Tuning a helical minibinder against a bacterial HIT domain protein

The starting design is a 79-residue minibinder that rests two helices against a bacterial HIT domain-containing protein. All structures and binding effects described here are computed predictions, and none has been measured.

Target sequence: MTFQLHPRLQQDCIVLGNLPLCQVLMIKEDIGPWLILVPRIADLKEIHHMTDEQQVQFIKESSAVAQLLEDNFTPDKINIGALGNLVPQLHIHHIARFTTDCAWPGPVWGNTNGVIREQSDLLYLIEKLREKLSTLLGFKQ

Starting binder: GLSKEEKEKIIAALEEEIPKLHKLEDSLNELFKKILKILKESGKATPEDEKLVRATFGEMQVAIKKVKAGFHKIIKALS

The two are predicted to dock like this:
């Protein structure tokens, strides 16, 4: 039917904009940056439920976002994962990781200090990310 | 204690400096990328060379975050 972002994602994240397939979200915590891609397909729960064409498009968008993180933040690693036990709508995390971040070397889930970015820092990061995302094909705010 | 007007002046001064710290973070990251590119193109950089550069730039970014946290702490205390 009609794609709608899950209420928990809406509540916990900032929507940065849309790529041709995925909505791009950002987590407010002071780690990363921590981005989430949500393919805008109604009732989608798993990557393998997408068509072959949709999976290819997703990987292209995922790779472009990962490259954007690498180019603009020079992380030590990028972590990519999907954990849908509480929020079953398919959403794929893309997280810039640093040896200095509070969760290193563990995954961020259950290992962050829960610190939310200060408002001015958050607004600056949103503006910077939207500017960089605007260079990607088909991105719309 | 400080008046509302005096508190507002201090807050404004700190808030004016925060964008400069954001620009410094960006500039340091651009320099870091340039150095990593030089190391890669050299073909002679050791893993220790790269580790030193990454660790040192990481420390510099942490230091800037601490400065920003200090400004925010004062702003919150006076707000």
């Amino acid at each position: 039917m009609t794609f709608q972002l899950h209420p928990r994602l809406q509540q916990d994240c900032i929507v940065l904009g849309n790529l041709p397939l995925c909505q791009v979200l950002m987590i407010k915590e002071d780690i990363g940056p921590w981005l989430i891609l949500v393919p805008r397909i109604a009732d989608l729960k798993e990557i393998h439920h997408m068509t072959d064409e949709q999976q290819v498009q997703f990987i292209k968008e995922s790779s472009a976002v990962a490259q954007l993180l690498e180019d603009n933040f020079t992380p030590d690693k990028i972590n990519i994962g999907a954990l849908g036990n509480l929020v079953p709508q398919l959403h794929i995390h893309h997280i810039a990781r640093f040896t200095t971040d509070c969760a290193w070397p563990g995954p961020v889930w259950g290992n962050t200090n829960g610190v939310i970015r200060e408002q001015s820092d958050l607004l600056y990061l949103i503006e910077k990310l939207r500017e960089k995302l605007s260079t990607l094909l088909g991105f719309k705010q | 204690g400080l008046s509302k007007e005096e508190k507002e002046k201090i807050i404004a001064a700190l808030e004016e400096e925060i964008p400069k710290l954001h620009k410094l973070e960006d500039s340091l990251n651009e320099l870091f990328k340039k150095i990593l590119k030089i190391l890669k193109e050299s073909g002679k950089a050791t893993p220790e060379d790269e580790k030193l550069v990454r660790a040192t730039f990481g420390e510099m970014q942490v230091a800037i975050k601490k400065v920003k946290a200090g400004f925010h702490k004062i702003i919150k205390a006076l707000s």

On the binder's first helix, His22 and Asp26 meet a target helix carrying Asp121, Tyr124 and Lys128, while binder Asn29, Phe32 and Lys33 cover the target from Asp71 to Thr74. On the second helix, Arg54, Lys65, Lys68 and Lys76 form salt bridges with target Asp76, Asp30, Asp121 and Glu118, respectively. Each round mutates the best binder so far, called the parent sequence.

Round 1 introduces p.Asp26Leu + p.Phe32Trp, which is predicted to impair binding severely. In the parent, Asp26 hydrogen-bonds to target Tyr124 and pairs with target Lys128, while Phe32 rests on target Thr74. The variant cannot be placed reliably, so lost charge and added bulk both remain possible causes.

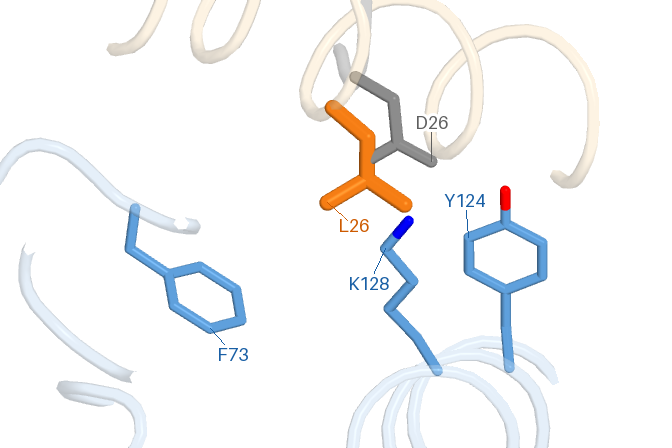
The p.Asp26Leu site, with the old side chain in gray, the new one in orange, and target Phe73, Tyr124 and Lys128 in blue. Only one of the repeated predictions is pictured each time, with dashes for its possible hydrogen bonds; some don't hold up in repeat predictions, and the text doesn't count them.

In round 2, the p.Arg54Lys + p.Lys65Thr variant shows poorer predicted binding. Binder Lys54 only grazes target Asp76, and Thr65 loses the salt bridge to target Asp30. Reach and charge probably matter at these acidic sites, though the two mutations' effects cannot be separated.

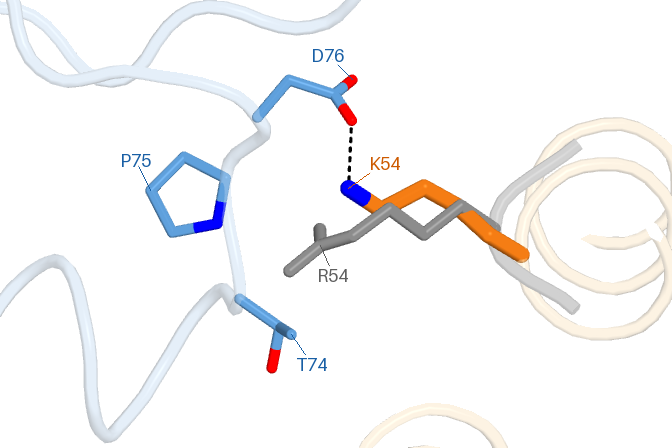
The p.Arg54Lys mutation beside target Thr74, Pro75 and Asp76.

Engineered into the parent sequence in round 3, p.His22Lys greatly loosens modelled binding. Binder His22 hydrogen-bonds to target Asp121 and lies against target Tyr124. A flexible lysine may fit there poorly despite the nearby acid, but the variant has no dependable pose to confirm this.

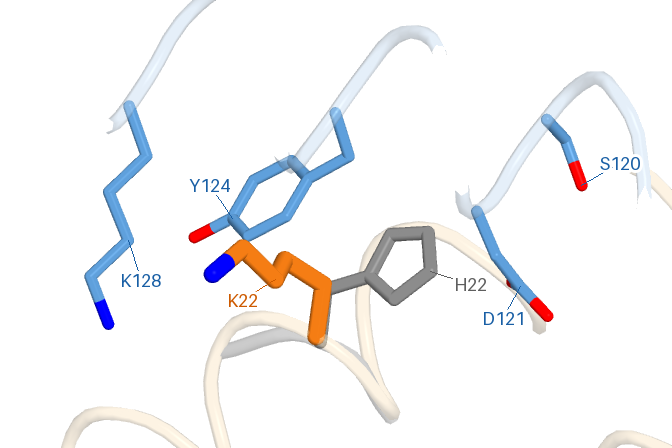
The p.His22Lys variant laid onto the parent's pose, near target Asp121, Tyr124 and Lys128.

Round 4 tries p.Asp26Ser + p.Phe32Leu, and predicted affinity worsens. Serine cannot replace the salt bridge to target Lys128, and leucine removes the ring that sits on target Thr74. The variant's placement is uncertain, leaving the cause open.

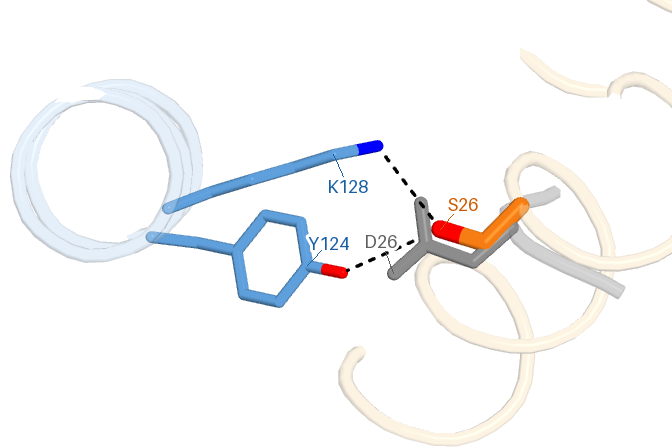
The p.Asp26Ser mutation with target Tyr124 and Lys128.

When introduced in round 5, p.Val62Ile has essentially no effect on predicted binding. Both branched side chains touch target Thr100 from the second helix, and the extra carbon apparently adds little. The parent keeps valine.

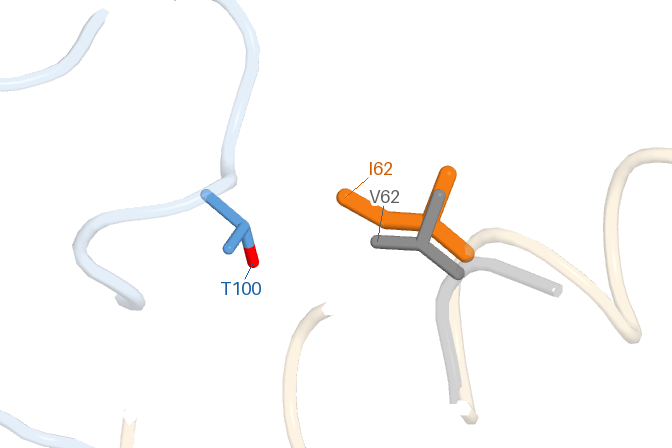
The p.Val62Ile mutation beside target Thr100.

Round 6's p.Leu36Tyr variant shows weaker computed binding. Leu36, on the binder's first helix, just brushes target Thr74, and tyrosine finds no lasting contact. So small a contact change does not readily explain the loss.

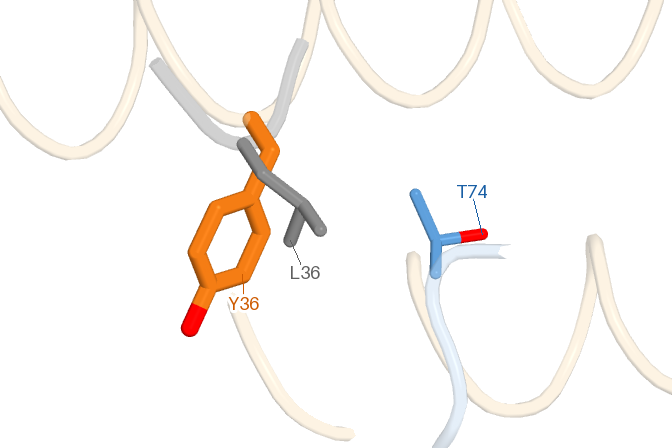
The p.Leu36Tyr mutation near target Thr74.

Built into the parent sequence in round 7, p.His22Ser + p.His72Arg roughly preserves predicted binding. Binder Ser22 still touches target Tyr124 but loses the hydrogen bond to target Asp121. On the second helix, His72 contacts target Glu118 and hydrogen-bonds to Asp121; arginine keeps the former contact, forms a salt bridge with Asp121 and hydrogen-bonds to target Ser120. A gain may offset a loss, and neither mutation is kept.

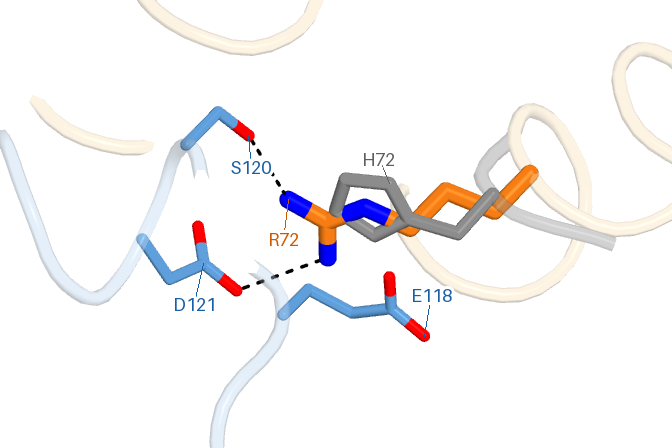
The p.His72Arg mutation with target Glu118, Ser120 and Asp121.

Round 8 tests p.His72Tyr, and predicted affinity improves. Tyrosine retains the contact with target Glu118 and the hydrogen bond to target Asp121, while also pressing against Ser120 and Asp121. Its larger ring plausibly covers more surface without giving up polar bonding. This variant becomes the parent sequence.

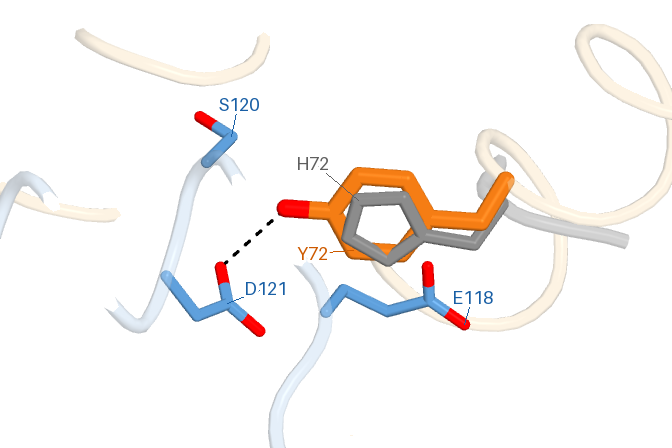
The p.His72Tyr mutation with target Glu118, Ser120 and Asp121.

Introduced in round 9, p.His22Asn impairs modelled binding. In the new parent, His22 touches target Ser120 and Tyr124 and hydrogen-bonds to target Asp121. Asparagine keeps only the Tyr124 contact, and binder Tyr72 trades packing for a hydrogen bond at Ser120. The lost bond to Asp121 may account for part of the decline.

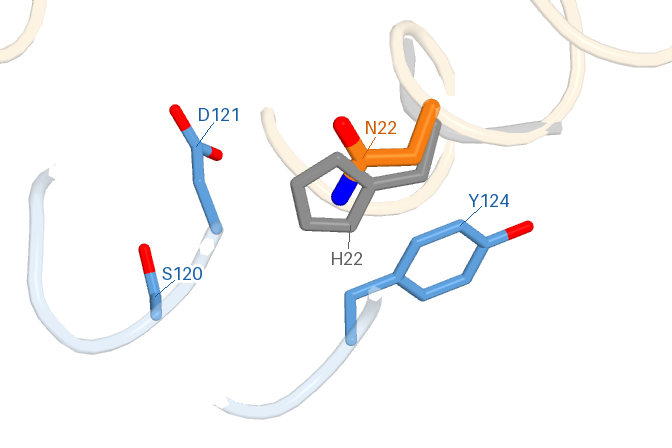
The p.His22Asn mutation beside target Ser120, Asp121 and Tyr124.

In round 10, the p.His22Asn + p.Lys76Arg variant shows much poorer predicted binding. The changes around binder Asn22 and Tyr72 recur, and binder Lys68 stops packing against target Asp121. Binder Arg76 preserves the salt bridge to target Glu118, so the contacts only partly explain the steeper drop.

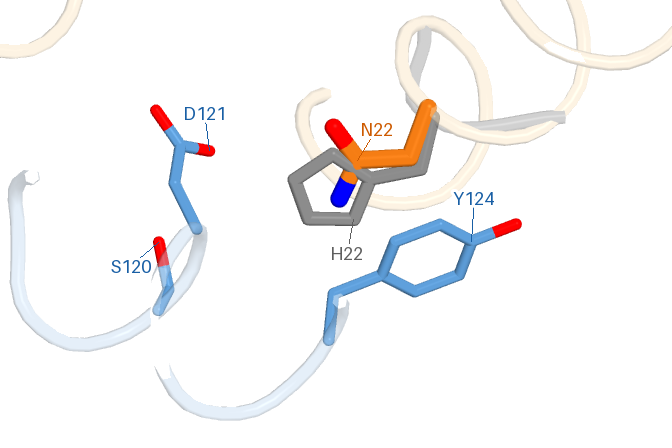
The p.His22Asn site in this double mutant, with target Ser120, Asp121 and Tyr124.

Engineered into the parent sequence in round 11, p.Asn29Met loosens predicted binding. Binder Asn29 hydrogen-bonds to target Thr74 and the backbone of target Asn72, whereas methionine retains only the packing against target Phe73. New contacts from binder Lys33 to Asn72 and binder Arg54 to the Thr74 backbone apparently cannot compensate for removing the amide.

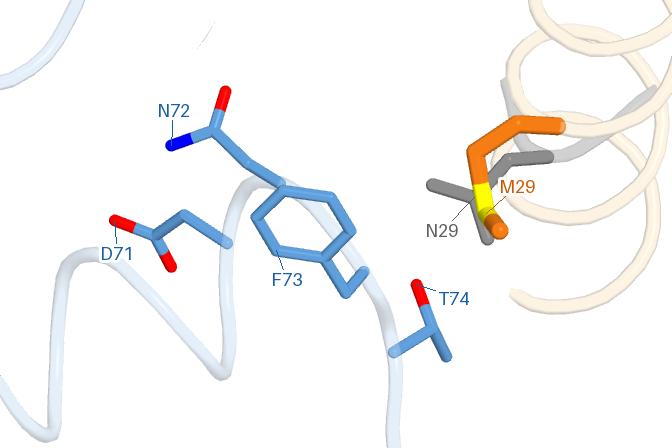
The p.Asn29Met mutation along target Asp71, Asn72, Phe73 and Thr74.

Round 12 brings p.Glu16Ala + p.His22Asn, and computed affinity falls. Neither glutamate nor alanine at binder position 16, on the first helix, engages the target consistently. Binder Asn22 again lacks the bond to target Asp121 and the contact with target Ser120, so this looks like a repeat of round 9.

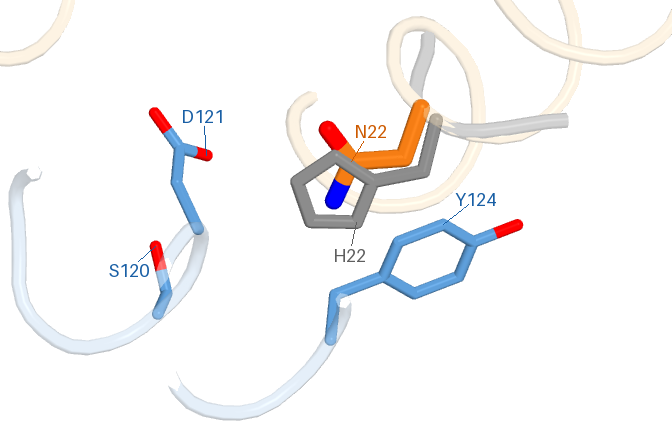
The p.His22Asn site in this variant, near target Ser120, Asp121 and Tyr124.

When introduced in round 13, p.Pro19Leu + p.His22Asn improves predicted binding. Binder Pro19 makes no stable contact, but leucine reaches target Tyr124, and Asn22 now both touches that ring and hydrogen-bonds to target Asp121. Binder Lys23 gains packing against Tyr124, as does binder Asp26 against target Lys128, while binder Tyr72 adds a bond to the Asp121 backbone.

Because p.His22Asn alone is unfavorable, the comparison credits p.Pro19Leu in this pairing. Leucine offers a nonpolar surface to the aromatic ring, and removing proline may also let the first helix settle better. Both mutations join the parent sequence.

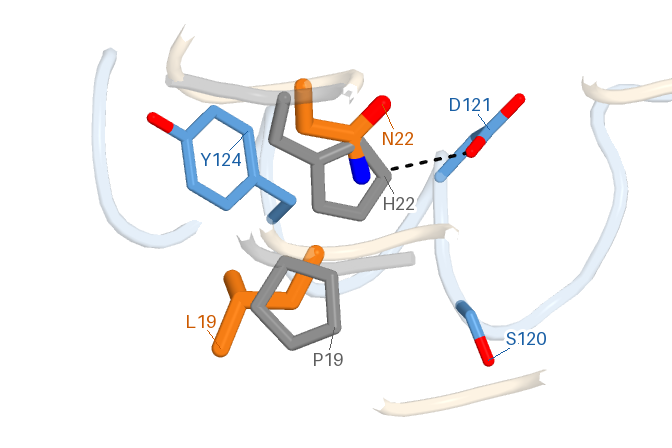
The p.Pro19Leu + p.His22Asn mutations with target Ser120, Asp121 and Tyr124.

Round 14's p.Lys65His variant shows poorer modelled binding. The salt bridge to target Asp30 disappears with nothing in its place. Histidine, like the earlier threonine, is shorter than lysine and is mostly uncharged, suggesting that this loop calls for a long, positive partner.

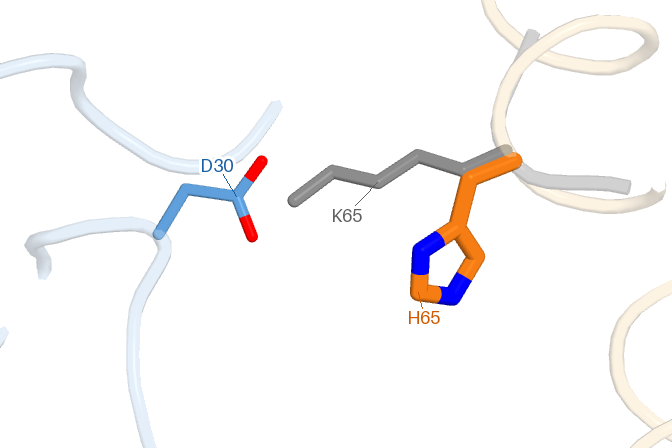
The p.Lys65His mutation near target Asp30.

Built into the parent sequence in round 15, p.Asn22Phe + p.Asp26Thr sharply loosens predicted binding. Phenylalanine cannot supply the hydrogen bond to target Asp121, nor threonine the salt bridge to target Lys128. Either could be responsible, and no trustworthy pose emerges to distinguish them.

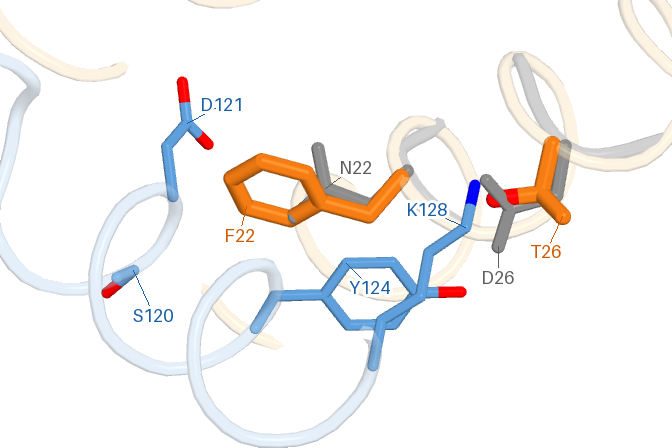
The p.Asn22Phe + p.Asp26Thr variant laid onto the parent's pose, with target Asp121, Tyr124 and Lys128.

Round 16 tries p.Asn29Gln, and predicted affinity worsens. Glutamine still bonds to target Thr74 and touches target Asn72 and Phe73, but the hydrogen bond to the backbone moves from Asn72 to Phe73. The contacts reveal no obvious penalty, though the longer side chain may fit less comfortably.

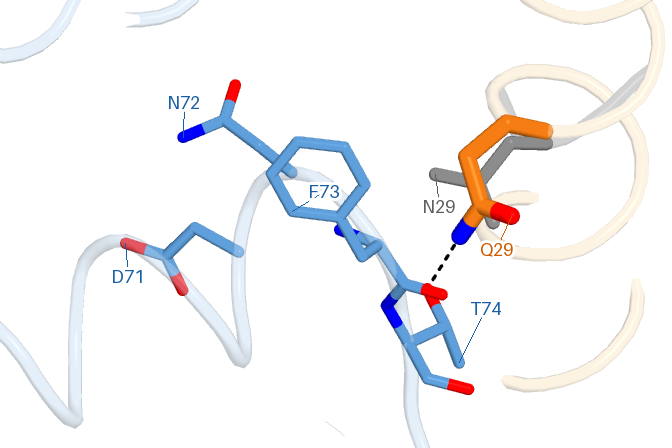
The p.Asn29Gln mutation along target Asp71, Asn72, Phe73 and Thr74.

Introduced in round 17, p.Phe32Leu improves computed binding and is kept. Leucine rests on target Thr74 as phenylalanine does. Nearby, binder Asn29 exchanges its earlier hydrogen bonds for one from its own backbone to Thr74, and binder Arg54 gains a bond to the backbone of target Pro75. The smaller side chain may allow closer seating. This also points to p.Asp26Ser as the liability in round 4, although the parent differs.

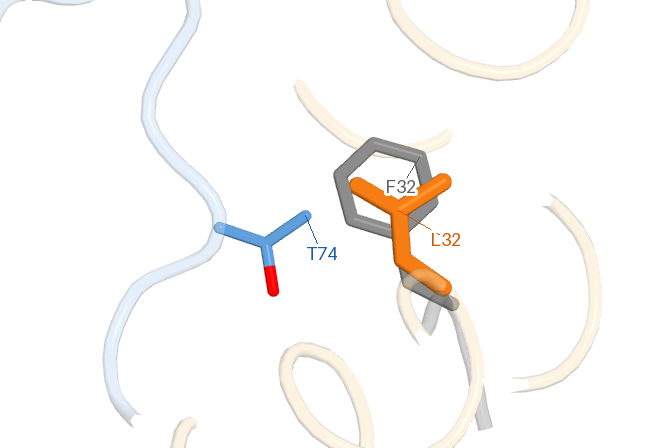
The p.Phe32Leu mutation beside target Thr74.

The best design carries p.Pro19Leu + p.His22Asn + p.Phe32Leu + p.His72Tyr. It is predicted to bind far better than the start, with a confidently modelled interface.

Final binder: GLSKEEKEKIIAALEEEILKLNKLEDSLNELLKKILKILKESGKATPEDEKLVRATFGEMQVAIKKVKAGFYKIIKALS

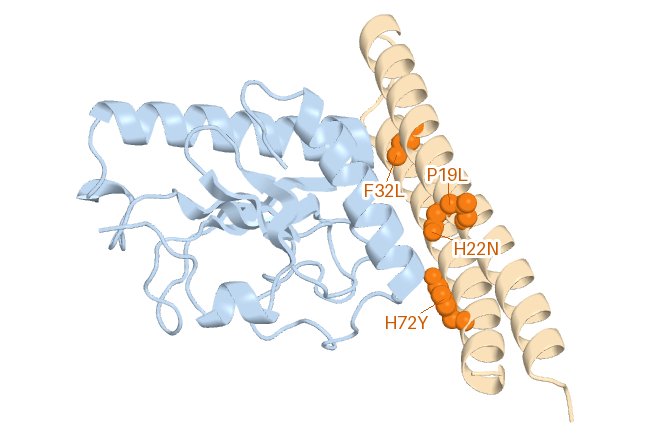
The final complex, with the target in pale blue, the binder in pale orange, and side chains that differ from the start as orange spheres.

The predictions favor a binder that surrounds the target helix bearing Asp121, Tyr124 and Lys128. On the binder, that means nonpolar leucine at 19, acidic aspartate at 26, and tyrosine at 72 for both packing and hydrogen bonding. Position 22 suits a compact hydrogen-bonding residue, with asparagine favored only alongside Leu19. Around target Thr74, they favor short, polar Asn29 and moderately sized Leu32. The second helix should keep long, positive side chains at 54, 65, 68 and 76 opposite the target's acids, while 62 accepts valine or isoleucine.

The same predictions argue against lysine at binder position 22, longer side chains at 29, tyrosine at 36, shorter neutral residues at 65 and, in the one setting tried, arginine at 76. Replacing Asp26 also looks risky, since every variant lacking it fares worse, though each carries a second mutation.